# Minibinder variants against ribosome maturation factor RimM

The binder covered a surface of RimM where strands, loops and a helical segment formed a hydrophobic patch with charged residues around its rim. The binder was a helical protein of 75 residues that met this surface with its second and third helices. All structures and binding effects described here were computed, and none was measured.

Target sequence: MRLQVARIGKPHGIRGEVTVQVLTDNPEERFTAGEELIVVDGPVKTLTVKNVRWNKTILLLSFKEINDRNQAETLRGARLEIEVSDEPEDESDEWYEHELLDLKVMLDDQQVGVITALRTNPAQDLLVFEDTEGNEIYLPFVDEFVPEIDPEAGIVVITPPAGLLTLNSDDDSEKEEQ

Starting binder: SELERLLRNPKQRRIYEIYLEFGEYIDNEVEYYKERVKKYGLEEDKKELKKVLRIKERLPKVVENWKMEGIREMQ

Modelled complex:
């Protein structure tokens, strides 16, 4: 099972360090020297962590395969994933993506979609679901919009403000009749 | 102001803050995918950029409608 852990930002310095946007709740565990990370949407397939350091809240990584700023620049925007073979640890009340996948999304007692992802981010977590028309819907994962999660019943209950669920509709060609 | 009166309600203030955080997330995603499209030109990134730009364009109206409805209910 693959988990997204970071998105590579800009180069830092001249020796191949990069800043990263942290996409995991447990960065100290996920980013260690010697760890091999899977690269998605980048110019290489894997990267091996050489050094991990924090500059206040900014995570800086360097990699065995990347030795200068020109090489580091090619990584900008790539996503980093890690292979997880065991069940994730749980040190908080937060939900993991695998606990939510395929649950039915219920609005006003009607199924409106199925969970396809949980995108964790320090600023805000997003619950991602596919509606019955195939649109990908982003919903802020907060108690105010998601009052109930019942994995045994296979459902997630949502109470979004009006209009929020249609923000990313590709078939938003419906107009008032002419 | 009428917005200040609405935000005295802790639940409404929380919803407003959620909208601000969501807007910030979307703004960051727009800049992220703009850089990726410029650098790599991948079709997957262009699709993602189109999605987040659409959300960025539409979100202000959703927030305004929420505000107007909340203010109307106070009267």
């Amino acid at each position: 099972m693959r988990l997204q852990v970071a998105r590579i930002g800009k180069p830092h310095g001249i020796r191949g360090e990069v800043t990263v946007q942290v996409l995991t709740d447990n960065p100290e565990e996920r980013f260690t020297a010697g760890e091999e990370l899977i690269v998605v949407d980048g110019p290489v397939k894997t990267l091996t962590v050489k050094n991990v350091r924090w500059n206040k809240t900014i995570l800086l990584l360097s990699f065995k395969e990347i030795n200068d700023r020109n090489q580091a620049e090619t990584l900008r925007g790539a996503r980093l994933e890690i292979e997880v073979s065991d069940e994730p640890e749980d040190e908080s009340d937060e939900w993991y993506e695998h606990e939510l996948l395929d649950l039915k999304v219920m609005l006003d007692d009607q199924q409106v979609g199925v969970i396809t992802a949980l995108r964790t981010n320090p600023a805000q977590d997003l619950l991602v679901f596919e509606d019955t028309e195939g649109n990908e819907i982003y919903l802020p994962f907060v108690d105010e919009f998601v009052p109930e999660i019942d994995p045994e019943a296979g459902i997630v209950v949502i109470t979004p403000p009006a209009g929020l669920l249609t923000l990313n509709s590709d078939d938003d060609s419906e107009k008032e009749e002419q | 102001s009428e917005l200040e009166r609405l935000l005295r309600n802790p639940k409404q203030r929380r919803i407003y803050e959620i909208y601000l955080e969501f807007g910030e997330y979307i703004d960051n995603e727009v800049e992220y995918y703009k850089e990726r499209v410029k650098k790599y030109g991948l079709e997957e990134d262009k699709k993602e950029l189109k999605k987040v730009l659409r959300i960025k364009e539409r979100l202000p109206k959703v927030v305004e409608n929420w505000k107007m409805e909340g203010i109307r209910e106070m009267q």

At the start, Ile15, Ile18, Tyr19, Phe22 and Tyr25 of the binder's helix 2 lay across the patch, which included target Leu126, Tyr138, Pro140, Val142, Phe145, Pro161 and Leu164. Helix 3 ran alongside, meeting target Glu136, Leu167 and Asp170. Each design was made from the best one so far, called the template, and compared with it.

Design 1. Changing binder arginine 14 to lysine left predicted affinity about the same. In helix 2, the arginine had rested against target Glu144 and formed a salt bridge with it. Lysine kept the contact without the bridge, which suggested that this ion pair added little. The starting binder remained the template.

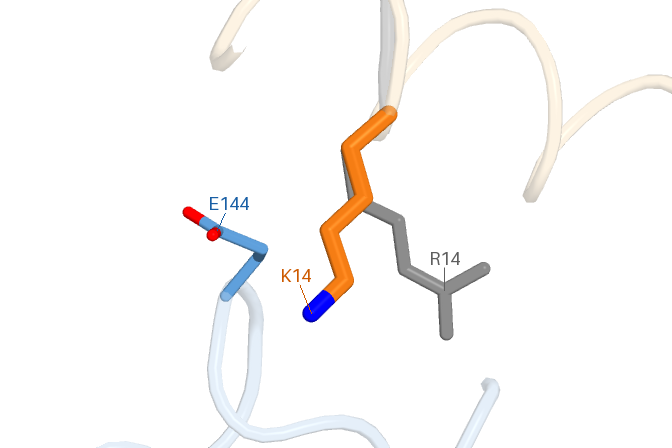
Arginine 14 to lysine beside target Glu144, with the old binder laid onto the new pose, the old side chain in gray, the new one in orange and the target in blue. Only one of the repeated predictions is pictured each time, with dashes for its possible hydrogen bonds; a bond that most other predictions lack is treated as absent in the text.

Design 2. Binder arginine 54 to threonine made no clear difference to predicted binding. From helix 3, the arginine had hydrogen-bonded to target Asn168 and paired with Asp170, whereas the shorter threonine only grazed Leu167. Competition from water may have limited the value of those polar contacts. Arg54 was retained.

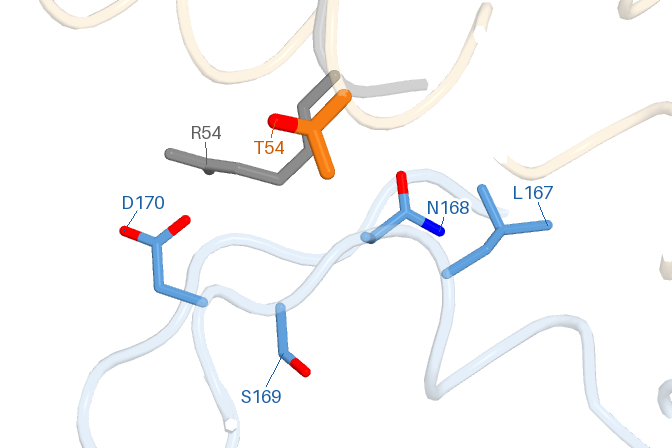
Arginine 54 to threonine, with target Leu167, Asn168, Ser169 and Asp170.

Design 3. With binder tyrosine 19 changed to phenylalanine, predicted affinity was higher. Both rings lay against target Pro161, so the contacts alone did not explain the gain. Removing the hydroxyl may have spared the cost of placing a polar group near a nonpolar surface. This design became the template.

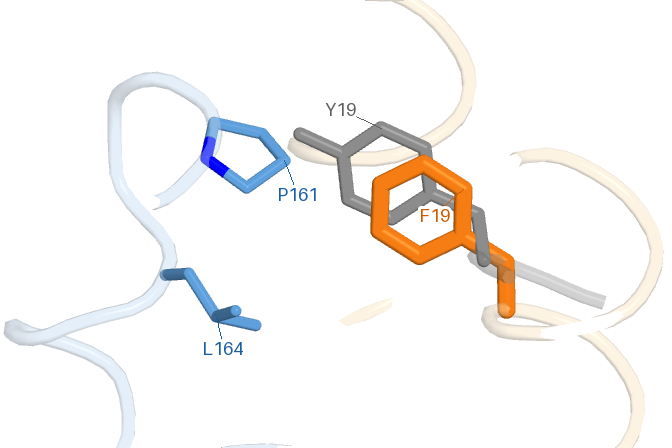
Tyrosine 19 to phenylalanine, with target Pro161 and Leu164.

Design 4. Binder isoleucine 18 to threonine improved the modelled interface. Threonine kept the packing against target Pro140, Val142 and Phe145, but the contact with Glu144 and a backbone hydrogen bond to Gln124 were lost. The binder shifted, bringing its Ile15 against target Glu144. A smaller side chain that was still branched at the beta carbon may have let helix 2 settle more comfortably. Thr18 was carried forward with Phe19.

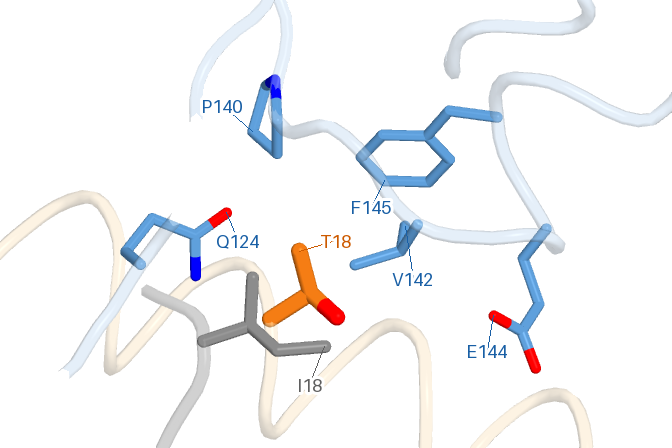
Isoleucine 18 to threonine, with target Gln124, Pro140, Val142, Glu144 and Phe145.

Design 5. Binder arginine 58 to asparagine, together with leucine 59 to tyrosine, made predicted binding far weaker. In helix 3, Arg58 had leaned on target Leu167 and hydrogen-bonded to the backbone of Leu167 and Ser169. Asparagine kept only the bond to Leu167. Tyr59 pressed against target Leu164 and Leu167, which leucine had scarcely reached, while the binder moved and its Phe22 lost contact with Leu164. Either the shorter reach at 58 or the added bulk at 59 could have been responsible, and neither substitution was kept.

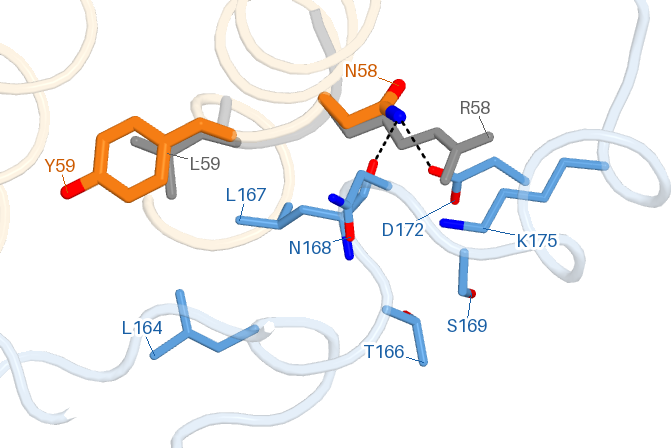
Arginine 58 to asparagine and leucine 59 to tyrosine, with target residues including Leu164, Leu167 and Ser169.

Design 6. After binder threonine 18 was changed to phenylalanine, predicted affinity was far lower. Threonine had fitted against target Pro140, Val142 and Phe145, but the variant could not be placed reliably, so its contacts were unknown. The ring was plausibly too large for that space. The template kept Thr18.

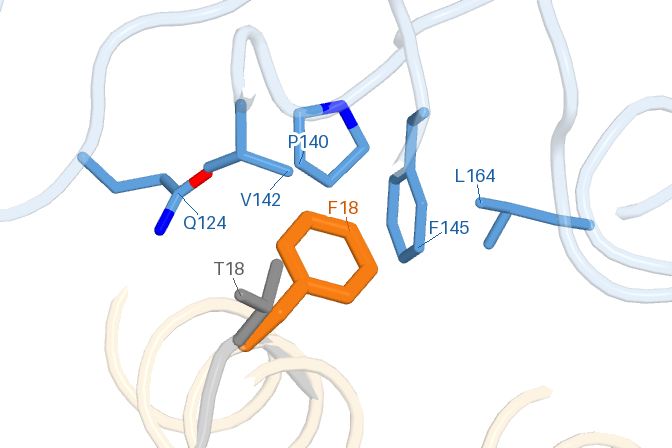
Threonine 18 to phenylalanine, with the variant laid onto the earlier design's pose near target Pro140, Val142 and Phe145.

Design 7. The variant combining binder phenylalanine 19 to leucine and tyrosine 25 to aspartate was expected to be a weaker binder. Leu19 kept target Pro161 and also reached Phe145 and Leu164. Tyr25 had covered target Asn121 and Leu126, while aspartate only brushed Asn121 and Gln124. Losing that aromatic cover was a possible cause, although the two substitutions were not separated. Both were dropped.

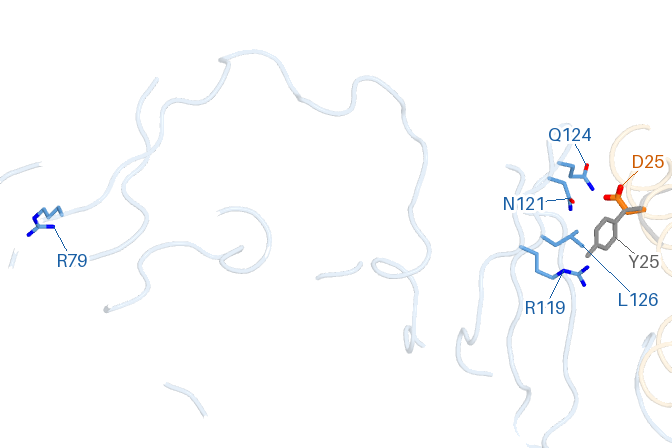
Tyrosine 25 to aspartate, with target residues including Asn121, Gln124 and Leu126.

Design 8. Binder arginine 54 to lysine left predicted binding essentially unchanged. Lysine preserved the packing against target Asn168 and the salt bridge to Asp170, but not the hydrogen bond to the Asn168 backbone. Binder Lys51 also lost contact with target Tyr138. As with threonine, position 54 appeared tolerant, and the template stood.

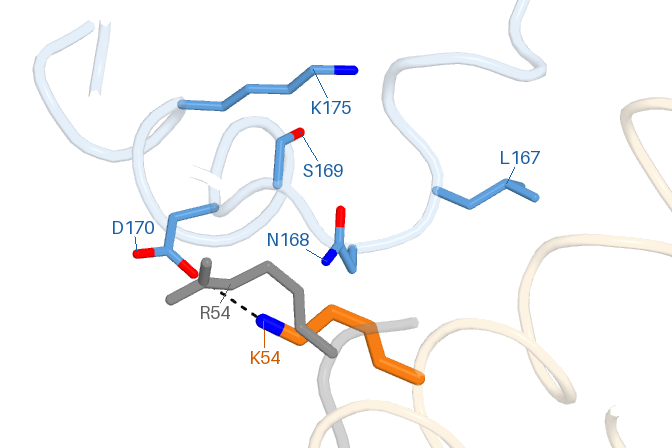
Arginine 54 to lysine, with target residues including Asn168 and Asp170.

Design 9. Changing binder threonine 18 to aspartate lowered predicted affinity. The backbone hydrogen bond to target Gln124 returned, but aspartate lost Pro140 and put a negative charge near Glu144. The binder shifted, and its Phe22 came away from target Tyr138. Charge repulsion and a carboxylate held against target Val142 and Phe145 were both probably costly. Thr18 stayed.

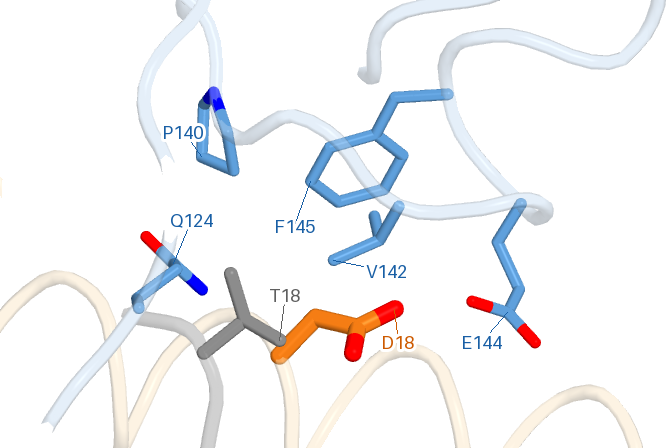
Threonine 18 to aspartate, with target Gln124, Pro140, Val142, Glu144 and Phe145.

Design 10. With binder phenylalanine 22 changed to leucine, the modelled interface deteriorated. From the middle of the patch, the ring had spanned target Leu126, Tyr138, Pro140 and Leu164, of which leucine reached only Pro140. Nearby contacts rearranged: binder Ile26 met target Tyr138 as binder Lys51 left it, and binder Tyr25 lost target Asn121. Leucine was hydrophobic but apparently lacked the breadth to replace the ring, so Phe22 was retained.

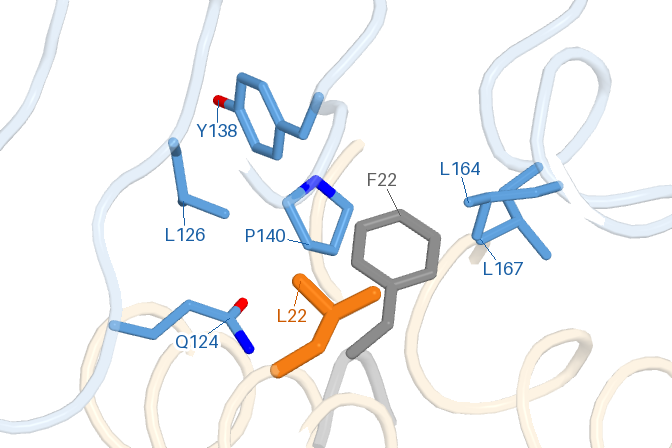
Phenylalanine 22 to leucine, with target residues including Leu126, Tyr138, Pro140 and Leu164.

Design 11. Binder isoleucine 15 to arginine and arginine 36 to leucine together gave much weaker predicted binding. Like isoleucine, Arg15 lay against target Glu144 and Phe145, and it added a salt bridge to Glu144. Binder Phe22 gained target Leu167, and position 36, farther along helix 2, had no persistent contact before or after. These contacts did not account for the loss. Placing a charge against Phe145 may have been costly, but an effect of Leu36 could not be excluded. Neither was carried forward.

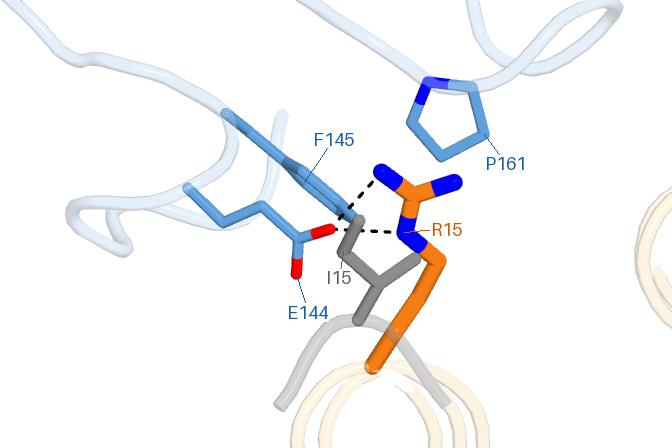
Isoleucine 15 to arginine, with target Glu144, Phe145 and Pro161.

Design 12. Binder glutamate 21 to asparagine and glutamate 48 to arginine together gave stronger predicted binding. In helix 2, position 21 exchanged a hydrogen bond to target Gln124 for simple packing. In helix 3, Glu48 had hydrogen-bonded to target Tyr138 but sat near the likewise negative Glu136. Arg48 formed a salt bridge with Glu136, although it approached target Arg119. Turning repulsion into attraction was a plausible explanation, but no design tested it alone. Both substitutions entered the template.

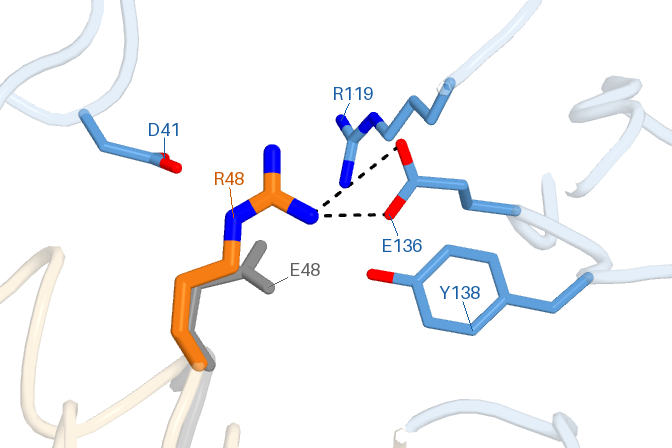
Glutamate 48 to arginine, with target Asp41, Arg119, Glu136 and Tyr138.

Design 13. The variant with binder threonine 18 changed to asparagine was expected to be a far weaker binder. Like aspartate, asparagine kept target Val142 and Phe145, regained the backbone bond to Gln124 and lost Pro140. A new hydrogen bond from binder Arg58 to the backbone of target Thr166 did not compensate. Since asparagine is neutral, shape and polarity seemed to matter here beyond charge alone. Thr18 was kept.

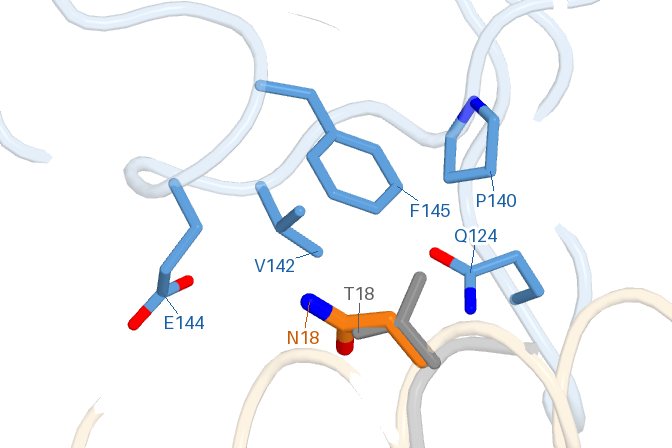
Threonine 18 to asparagine, with target Gln124, Pro140, Val142, Glu144 and Phe145.

Design 14. Binder lysine 11 to glutamate had little effect on predicted affinity. Near the start of helix 2, both side chains touched target Glu144, and lysine had made no salt bridge with it. Their charged tips may have pointed into solvent. Binder Arg54 gained a hydrogen bond to the backbone of target Asp170, without evident benefit. The template was unchanged.

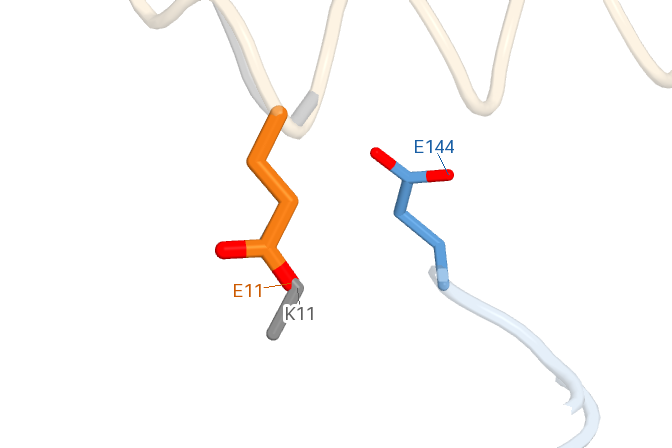
Lysine 11 to glutamate, with target Glu144.

Design 15. Changing binder tyrosine 32 to aspartate weakened predicted binding. Farther along helix 2, the ring had rested against target Arg7. Despite its complementary charge, aspartate found no lasting contact, and the binder shifted. It was probably too short to stand in for the ring, and Tyr32 was retained.

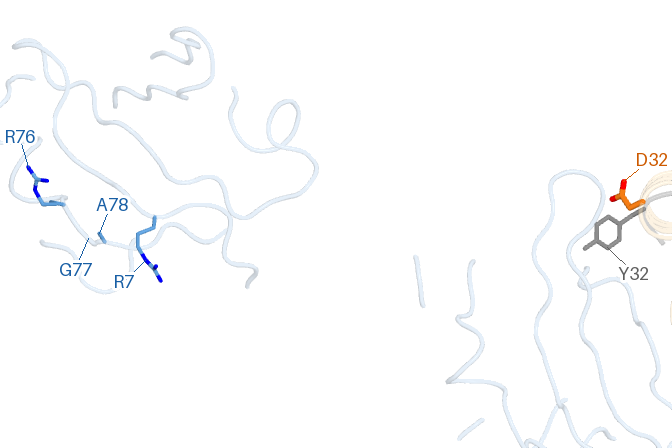
Tyrosine 32 to aspartate, with target Arg7, Arg76, Gly77 and Ala78.

The best overall was design 12, which carried isoleucine 18 to threonine, tyrosine 19 to phenylalanine, glutamate 21 to asparagine and glutamate 48 to arginine. Its interface was modelled with confidence, and its predicted affinity was far higher than that of the starting binder.

Final binder: SELERLLRNPKQRRIYETFLNFGEYIDNEVEYYKERVKKYGLEEDKKRLKKVLRIKERLPKVVENWKMEGIREMQ

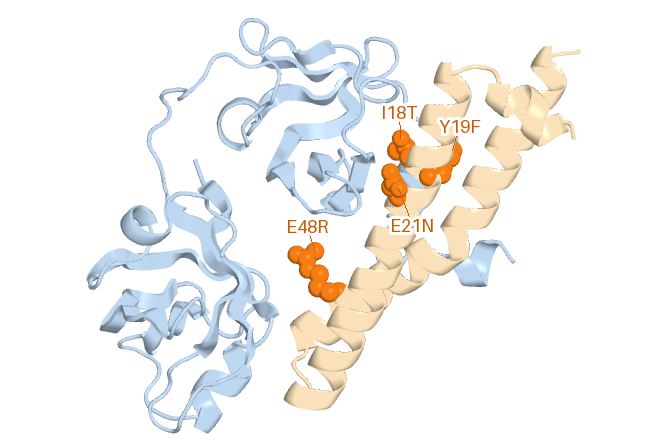
The whole final complex, with the target in pale blue, the binder in pale orange and the side chains that differ from the start as orange spheres.

Against this surface of RimM, the predictions favored a closely fitted helix 2. At binder position 18 they preferred compact, branched threonine against target Pro140, Val142 and Phe145. They also favored phenylalanine at 19 against target Pro161, a broad ring at 22 across the central patch, and tyrosine at 32 against target Arg7. Less directly, the paired substitutions supported keeping binder Ile15, Tyr25, Arg58 and Leu59, and using Asn21 with a positive residue at 48 facing target Glu136. Binder positions 11, 14 and 54 tolerated the changes tried. The predictions disfavored a bulky ring, a carboxylate or an amide at 18, and shorter replacements for the rings at 22 and 32.